Side-chain swaps in a nanobody designed against MutT

The target was DNA mismatch repair protein MutT from a Bacillota bacterium.

Target sequence: MRELHGEETSAGGVVWHQGRVLVLRNFRGEYIFPKGHIEAGETPPEAALREVAEESGLAATIISPLPDTTYSYQRVHGGTQEKRVIWFNMEAISDQIAVDGVEIRWGSFMSPWEAQRRLTHALDRQLLDQSTIAMQKR

Starting nanobody, numbered sequentially along the chain: QVQLQESGGGLVQPGGSLRLSCAASGTGSSLKYMGWYRQAPGKERELVASILRKDRTSYAESVEGRFTISRDNVKNTLYLQMNSLKPEDTAMYYCRDLIKQSWGQGTQVTVSS

Co-folded model of the target and the binder:
């Protein structure tokens, strides 16, 4: 396991099915892609697949890596914490979503155009552009 | 480290049936998130059936209604029951731990008249 130097690392997936992309809504009302913390003993691809399965109920296959995203936030007890997300393009076997109901309130497959309109964060919208290009090369 | 061994493949006529088995062993093996993939000549591997937590199963459209995935947690074994086989089902079949991404060696299924 790589030692963290003031950085939290998560992994997640941009999940496609038949030309549509999975978008989730959390309980803060944000439209996001599935992701979560990498646990001890996991590799980033393992964590991404587990988080997709847990948050969306979907079995997926990794197609290709995507660029990491990084941002910073202030910790409750002082200091700046960096957050890094390692991302993967994925294809789901079906579109039958079953959200966890704990962290994720809702999920849907939608066109890339609708996803661009709904995604809350600019970094996720940029990631979607990169994912769309990668999936067109298939 | 998860170790997976498939068996049960063979030559069968169209309309026939086969049952594939996948014995799992090793550190990290749990059968919680498992799948069967296949790879036909000249094609990429494709996921054809999965079984997730609480026995949630999913199937590729091309095999739904004909294939059934199941597991036996006592024997630590994953199964794929394949009925009404067609020539297009001819492929090397692999089981996979969907989270650990480990593969078995594969078992050949050939559907030919």
């Amino acid at each position: 396991m790589r030692e963290l130097h003031g950085e939290e690392t998560s992994a997640g997936g941009v999940v496609w099915h038949q030309g549509r992309v999975l978008v989730l809504r959390n309980f803060r009302g944000e439209y996001i892609f599935p992701k979560g913390h990498i646990e001890a003993g996991e590799t980033p691809p393992e964590a991404a697949l587990r988080e997709v399965a847990e948050e969306s109920g979907l079995a997926a296959t990794i197609i290709s890596p995507l660029p990491d995203t990084t941002y910073s936030y202030q910790r409750v007890h002082g200091g700046t914490q960096e957050k890094r997300v390692i991302w993967f393009n994925m294809e789901a076997i079906s579109d039958q979503i079953a959200v966890d109901g704990v962290e994720i309130r809702w999920g849907s497959f939608m066109s890339p155009w609708e996803a661009q309109r709904r995604l809350t964060h600019a970094l996720d919208r940029q990631l979607l552009d990169q994912s769309t290009i990668a999936m067109q090369k298939r | 480290q998860v170790q997976l061994q498939e068996s049960g493949g063979g030559l069968v006529q169209p309309g026939g049936s086969l049952r594939l088995s996948c014995a799992a062993s090793g550190t990290g093996s749990s059968l919680k998130y498992m799948g069967w993939y296949r790879q036909a000549p000249g094609k990429e591997r494709e996921l054809v059936a999965s079984i997730l937590r609480k026995d949630r199963t999913s199937y590729a459209e091309s095999v739904e209604g004909r294939f059934t995935i199941s597991r036996d947690n006592v024997k630590n074994t994953l199964y794929l029951q394949m009925n009404s086989l067609k020539p297009e089902d001819t492929a090397m079949y692999y089981c996979r731990d969907l989270i650990k991404q480990s593969w078995g060696q594969g078992t050949q299924v050939t559907v030919s008249s």

Every structure and binding outcome described here was computed, and none was measured experimentally.

Mutant 1 combined Y33V, L52V, L98V and I99W, and predicted affinity fell sharply from that of the starting design, the initial baseline. Binder Y33 in CDR1 had rested on target A53, and I99 in CDR3 on the target's helical E46, L49 and R50, while both leucines made only glancing contacts. The mutant had no reliable pose, and no single swap could be blamed.

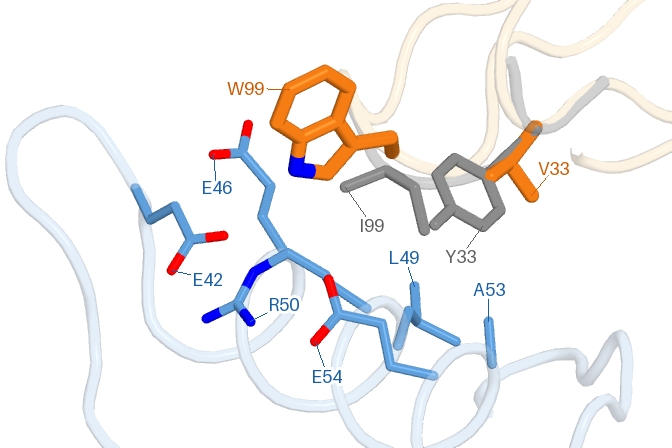
I99W and Y33V overlaid on the baseline pose near target E46, L49, R50 and A53, with old side chains gray, new ones orange and target residues blue. Each close-up shows one of several predicted models, with close polar atoms joined by dashes; a bond that most other predictions lack is treated as absent in the text.

Mutant 2 carried L52S alone, and predicted affinity dropped steeply. Binder L52 in CDR2 had only brushed the target's G57–A59 loop, yet with a small, polar serine there the nanobody could not be placed with confidence. Such light contacts did not explain the loss.

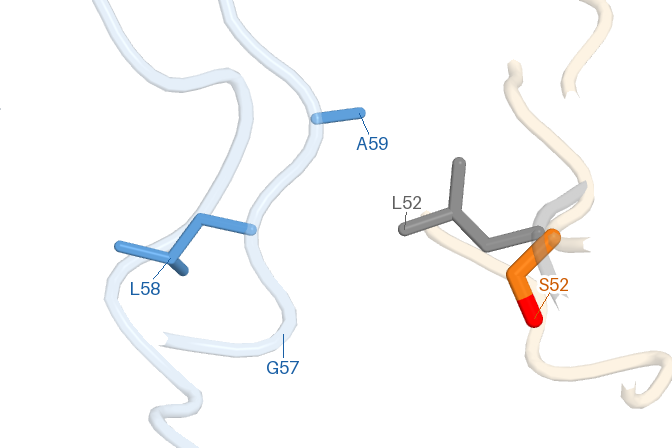
L52S overlaid on the baseline pose beside target G57, L58 and A59.

In mutant 3, L52R, I99L and K100R brought a large fall in predicted affinity. Binder K100 had formed a salt bridge with target E46, next to the packing of I99. Although the CDR3 swaps preserved charge and hydrophobicity, the trio, which also added a long cation in CDR2, gave no dependable pose.

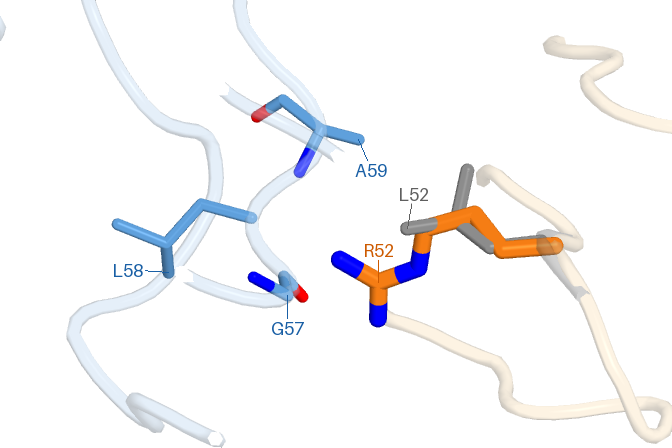
L52R overlaid on the baseline pose beside target G57, L58 and A59.

With R53N, S58H and L98F in mutant 4, predicted affinity rose. Binder R53 had packed on target E54 and hydrogen-bonded to its backbone, whereas N53 merely grazed target A53. However, H58 lay against target Q96 and F98 against A59 and I93, where the smaller originals had made little contact. The rings may have filled spare space, though neither was tested alone. This mutant became the baseline.

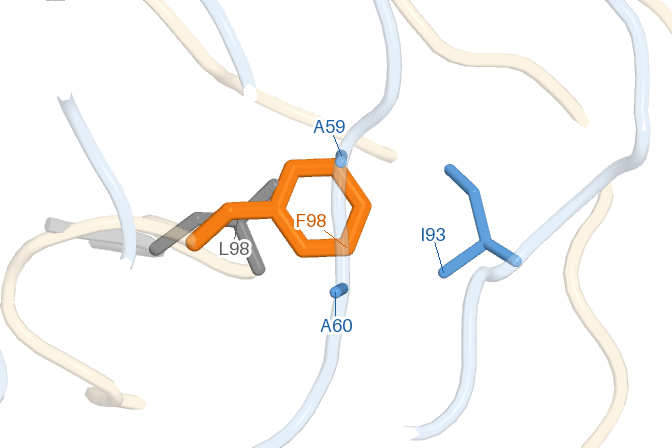
L98F with target A59, A60 and I93.

Mutant 5 introduced N53Y, and predicted affinity fell a long way. The binder's asparagine had scarcely reached target A53, and the tyrosine version had no convincing pose. The ring may have been hard to accommodate among the CDR2 neighbors present in this baseline.

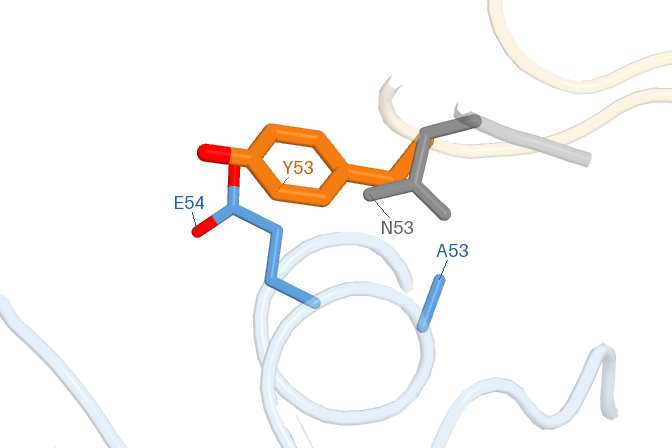
N53Y near target A53 and E54.

S50R, I99V and K100S, in mutant 6, lowered predicted affinity greatly. Binder S50 had lightly touched target I93, a hydrophobic neighbor for an incoming arginine. Valine shortened the side chain facing the target helix, and serine removed the charge paired with target E46. Any of these could have contributed, but no trustworthy pose emerged.

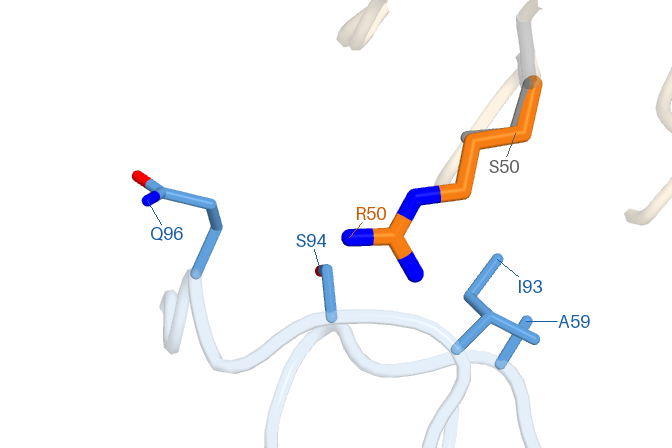
S50R overlaid on the baseline pose near target A59, I93, S94 and Q96.

Mutant 7 made the swaps L52V, F98V, I99N and K100N, and predicted affinity was far lower. The binder gave up the ring on target A59 and I93, the hydrophobic group on L49 and the cation beside E46. Their combined removal plausibly undermined CDR3, although the pose was too uncertain to confirm this.

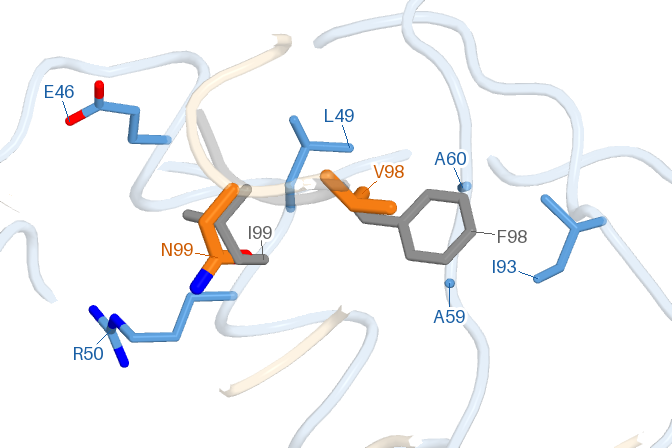
F98V and I99N overlaid on the baseline pose near target E46, L49, R50, A59 and I93.

For mutant 8, with Y33L, L52I and F98Y, predicted affinity fell. Each new side chain kept its predecessor's partners: binder L33 met target A53, I52 skimmed G57 and A59, and Y98 lay on A59 and I93. Elsewhere, binder I99 lost its packing on target L49. The largely unchanged contacts left the cause unclear.

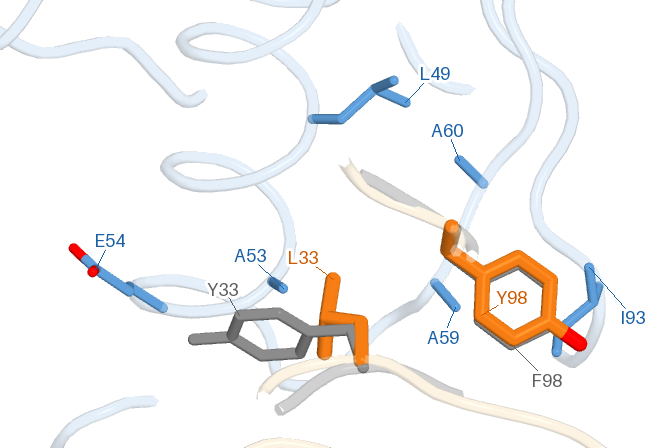
F98Y and Y33L with target L49, A53, A59 and I93.

Mutant 9 carried only Y33V, and predicted affinity rose sharply. Binder Y33 had packed on target A53, whereas the valine settled against A59. The gain came even though binder H58 lost its packing on target Q96. A compact hydrophobic side chain probably let this alanine-bearing surface sit closer. The swap, also present in mutant 1, was now kept in the baseline.

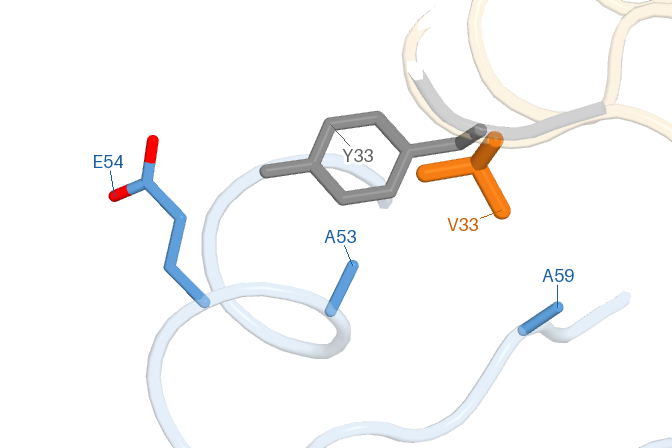
Y33V with target A53, E54 and A59.

Mutant 10 combined L52S, N53Y, K54R and R56N, all in CDR2, and predicted affinity rose. Binder S52 replaced leucine's packing on target A59 with a hydrogen bond to the G57 backbone. Y53 exchanged asparagine's bond to the target A53 backbone for packing on A53 and E54 and a hydrogen bond to E54. Binder K54 had lacked a steady partner, but R54 bonded to the backbone of target E54, A98 and V99 and lay against D100. N56 kept arginine's contacts with target G57 and A98 and added a bond to the Q96 backbone.

Nearby, binder V33 gained contact with target A53, H58 packed on S94, and the T57 backbone bonded to Q96. The target's exposed backbone apparently suited these hydrogen-bond donors. L52S and N53Y had each lowered predicted affinity alone in earlier baselines, so their effects seemed to depend on their neighbors. All four swaps were carried forward.

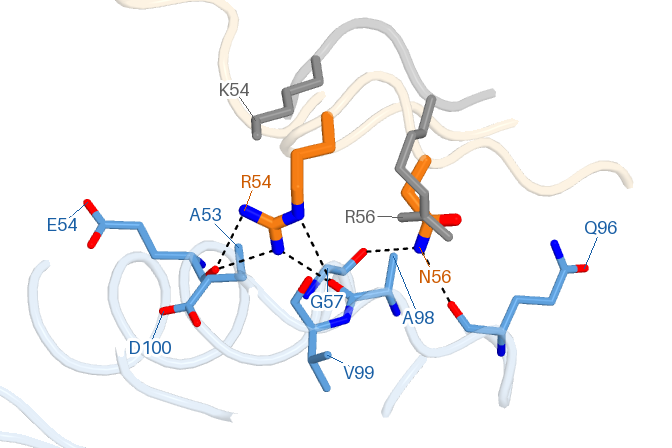
R56N and K54R with target E54, G57, Q96, A98, V99 and D100.

In mutant 11, S52T, N56K, K100H and Q101Y cut predicted affinity heavily. Binder T52 retained the bond to target G57 and added packing, but K56 lost asparagine's backbone bonds. H100 touched target E46 without a salt bridge, and Y101 left L49 to graze T61 and I62. Binder V33 lost target A53, and the Y53 and T57 hydrogen bonds disappeared. Extra packing apparently could not offset the polar losses.

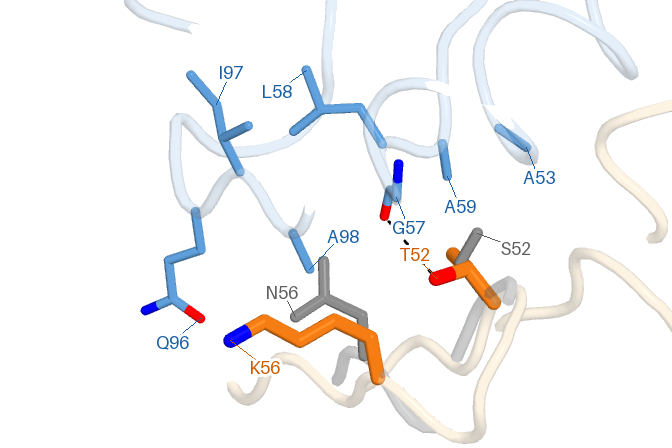
N56K and S52T with target G57, A59, Q96 and A98.

The single swap Q101P in mutant 12 sent predicted affinity far down. Binder Q101 had packed on target L49, while proline found no stable partner. The pose shifted, separating binder V33 from target A53 and costing T57 and H58 contacts with Q96. Proline's constrained backbone may have reshaped the end of CDR3.

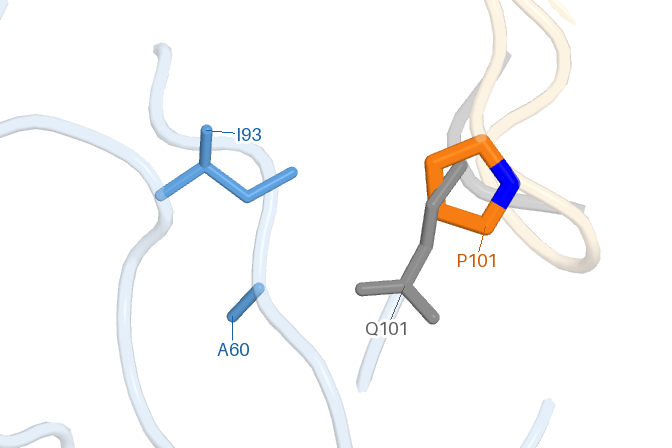
Q101P near target A60 and I93, with the old binder overlaid on the new pose.

Mutant 13 carried R54K, N56R, H58S and F98L, and predicted affinity fell greatly. Binder K54 lost arginine's backbone bonds and only grazed target D100, suggesting that positive charge alone was insufficient. R56 bonded to the backbone of target A98 instead of G57 and Q96, while S58 and L98 made faint contacts where the rings had packed. Binder I99 regained target L49, but S52, Y53 and T57 lost their hydrogen bonds.

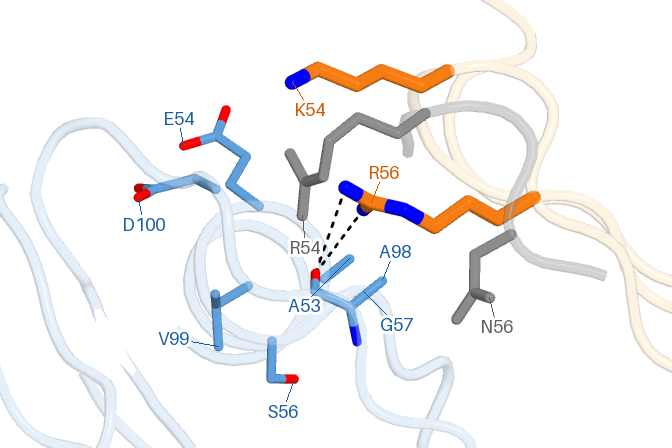
N56R and R54K with target E54, G57, A98, V99 and D100.

With K100P alone in mutant 14, predicted affinity declined steeply. The binder's lysine had packed against target E46 and formed a salt bridge with it, whereas proline hardly reached it. Binder I99 picked up target L49, but the Y53 and T57 hydrogen bonds were lost. The missing charge, a stiffened loop or both could have been responsible.

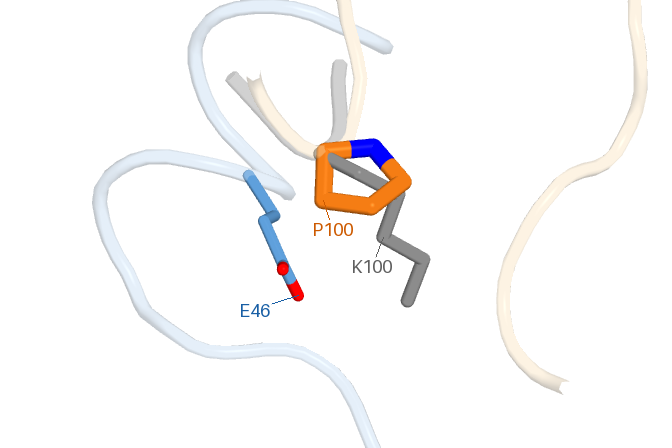
K100P beside target E46.

V33D, Y53K and F98L gave mutant 15 a much lower predicted affinity. Binder V33 had sat on target A53 and A59, a nonpolar patch likely to disfavor aspartate. The rings that had covered target E54 and I93 were also removed. With no credible pose, these effects could not be separated.

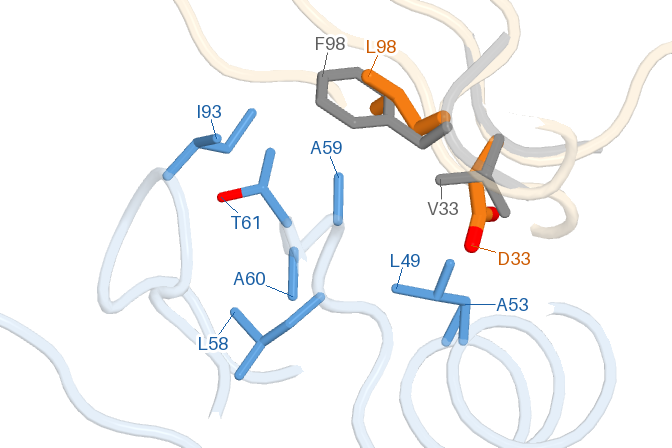
F98L and V33D overlaid on the baseline pose near target A53, A59, T61 and I93.

Mutant 16 combined Y53R, R54H and I99F, and predicted affinity fell markedly. Binder Y53 and R54 had both bonded to target E54, and I99 had packed on E46 and R50. Histidine may have lacked arginine's reach, and phenylalanine may have crowded the helix, but the pose remained unresolved.

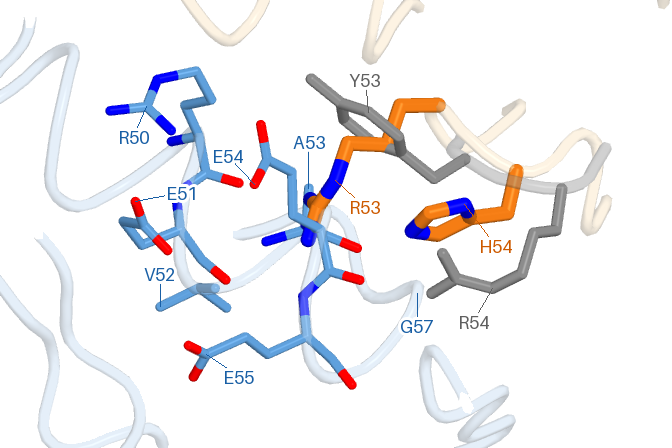
Y53R and R54H overlaid on the baseline pose near target A53, E54, E55 and G57.

For mutant 17, Y53R, R54K, N56R and H58D produced a large drop in predicted affinity. All four original binder side chains had formed hydrogen bonds, with partners including target E54, G57 and Q96. No reliable pose remained, suggesting that a strongly charged CDR2 was no substitute for that particular geometry.

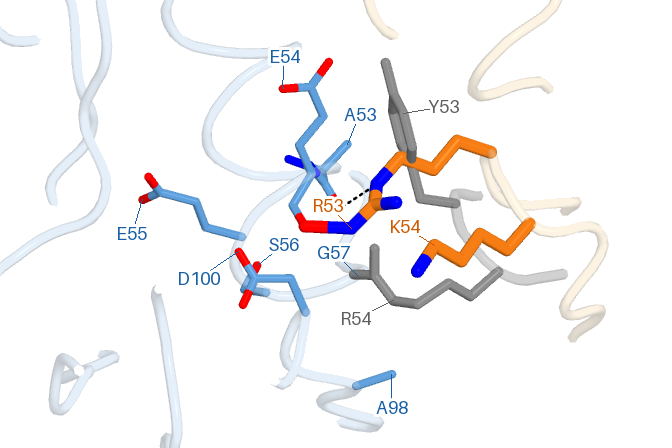
R54K and Y53R near target A53, E54, G57, A98 and D100.

Mutant 10 was the best design overall, with a confidently modelled interface and a predicted affinity far above the start. Its net swaps were Y33V, L52S, R53Y, K54R, R56N, S58H and L98F.

Final sequence: QVQLQESGGGLVQPGGSLRLSCAASGTGSSLKVMGWYRQAPGKERELVASISYRDNTHYAESVEGRFTISRDNVKNTLYLQMNSLKPEDTAMYYCRDFIKQSWGQGTQVTVSS

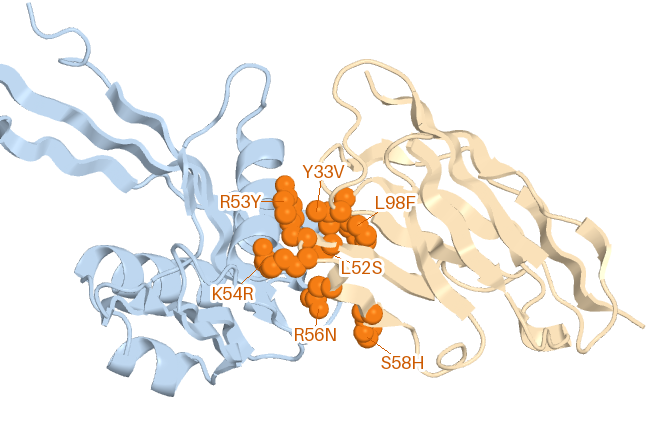
The final complex, with the target pale blue, the binder pale orange and side chains differing from the start as orange spheres.

The predictions favored hydrophobic packing on the target's A53, A59 and I93, bordered by hydrogen bonds to its exposed backbone. A compact valine at binder position 33 was the only gain traced to a single swap. Phenylalanine at 98 covered target A59, T61 and I93, with framework L47 also against I93. In CDR2, the favored set was a small hydroxyl at 52 for target G57, tyrosine at 53 for E54, a far-reaching arginine at 54 for the E54, A98 and V99 backbone, a short amide at 56 for G57 and Q96, and histidine at 58 for S94 and Q96. Along the target helix, the favored binder kept isoleucine at 99 against E46 and R50, lysine at 100 paired with E46, and glutamine at 101 on L49.

The predictions disfavored proline at binder positions 100 and 101, and serine at 52 or tyrosine at 53 introduced without the accompanying swaps. Less certainly, because these came only in combinations, they argued against charge at 33, smaller side chains at 98, replacing I99 and exchanging the CDR2 hydrogen-bonding residues for other charged ones.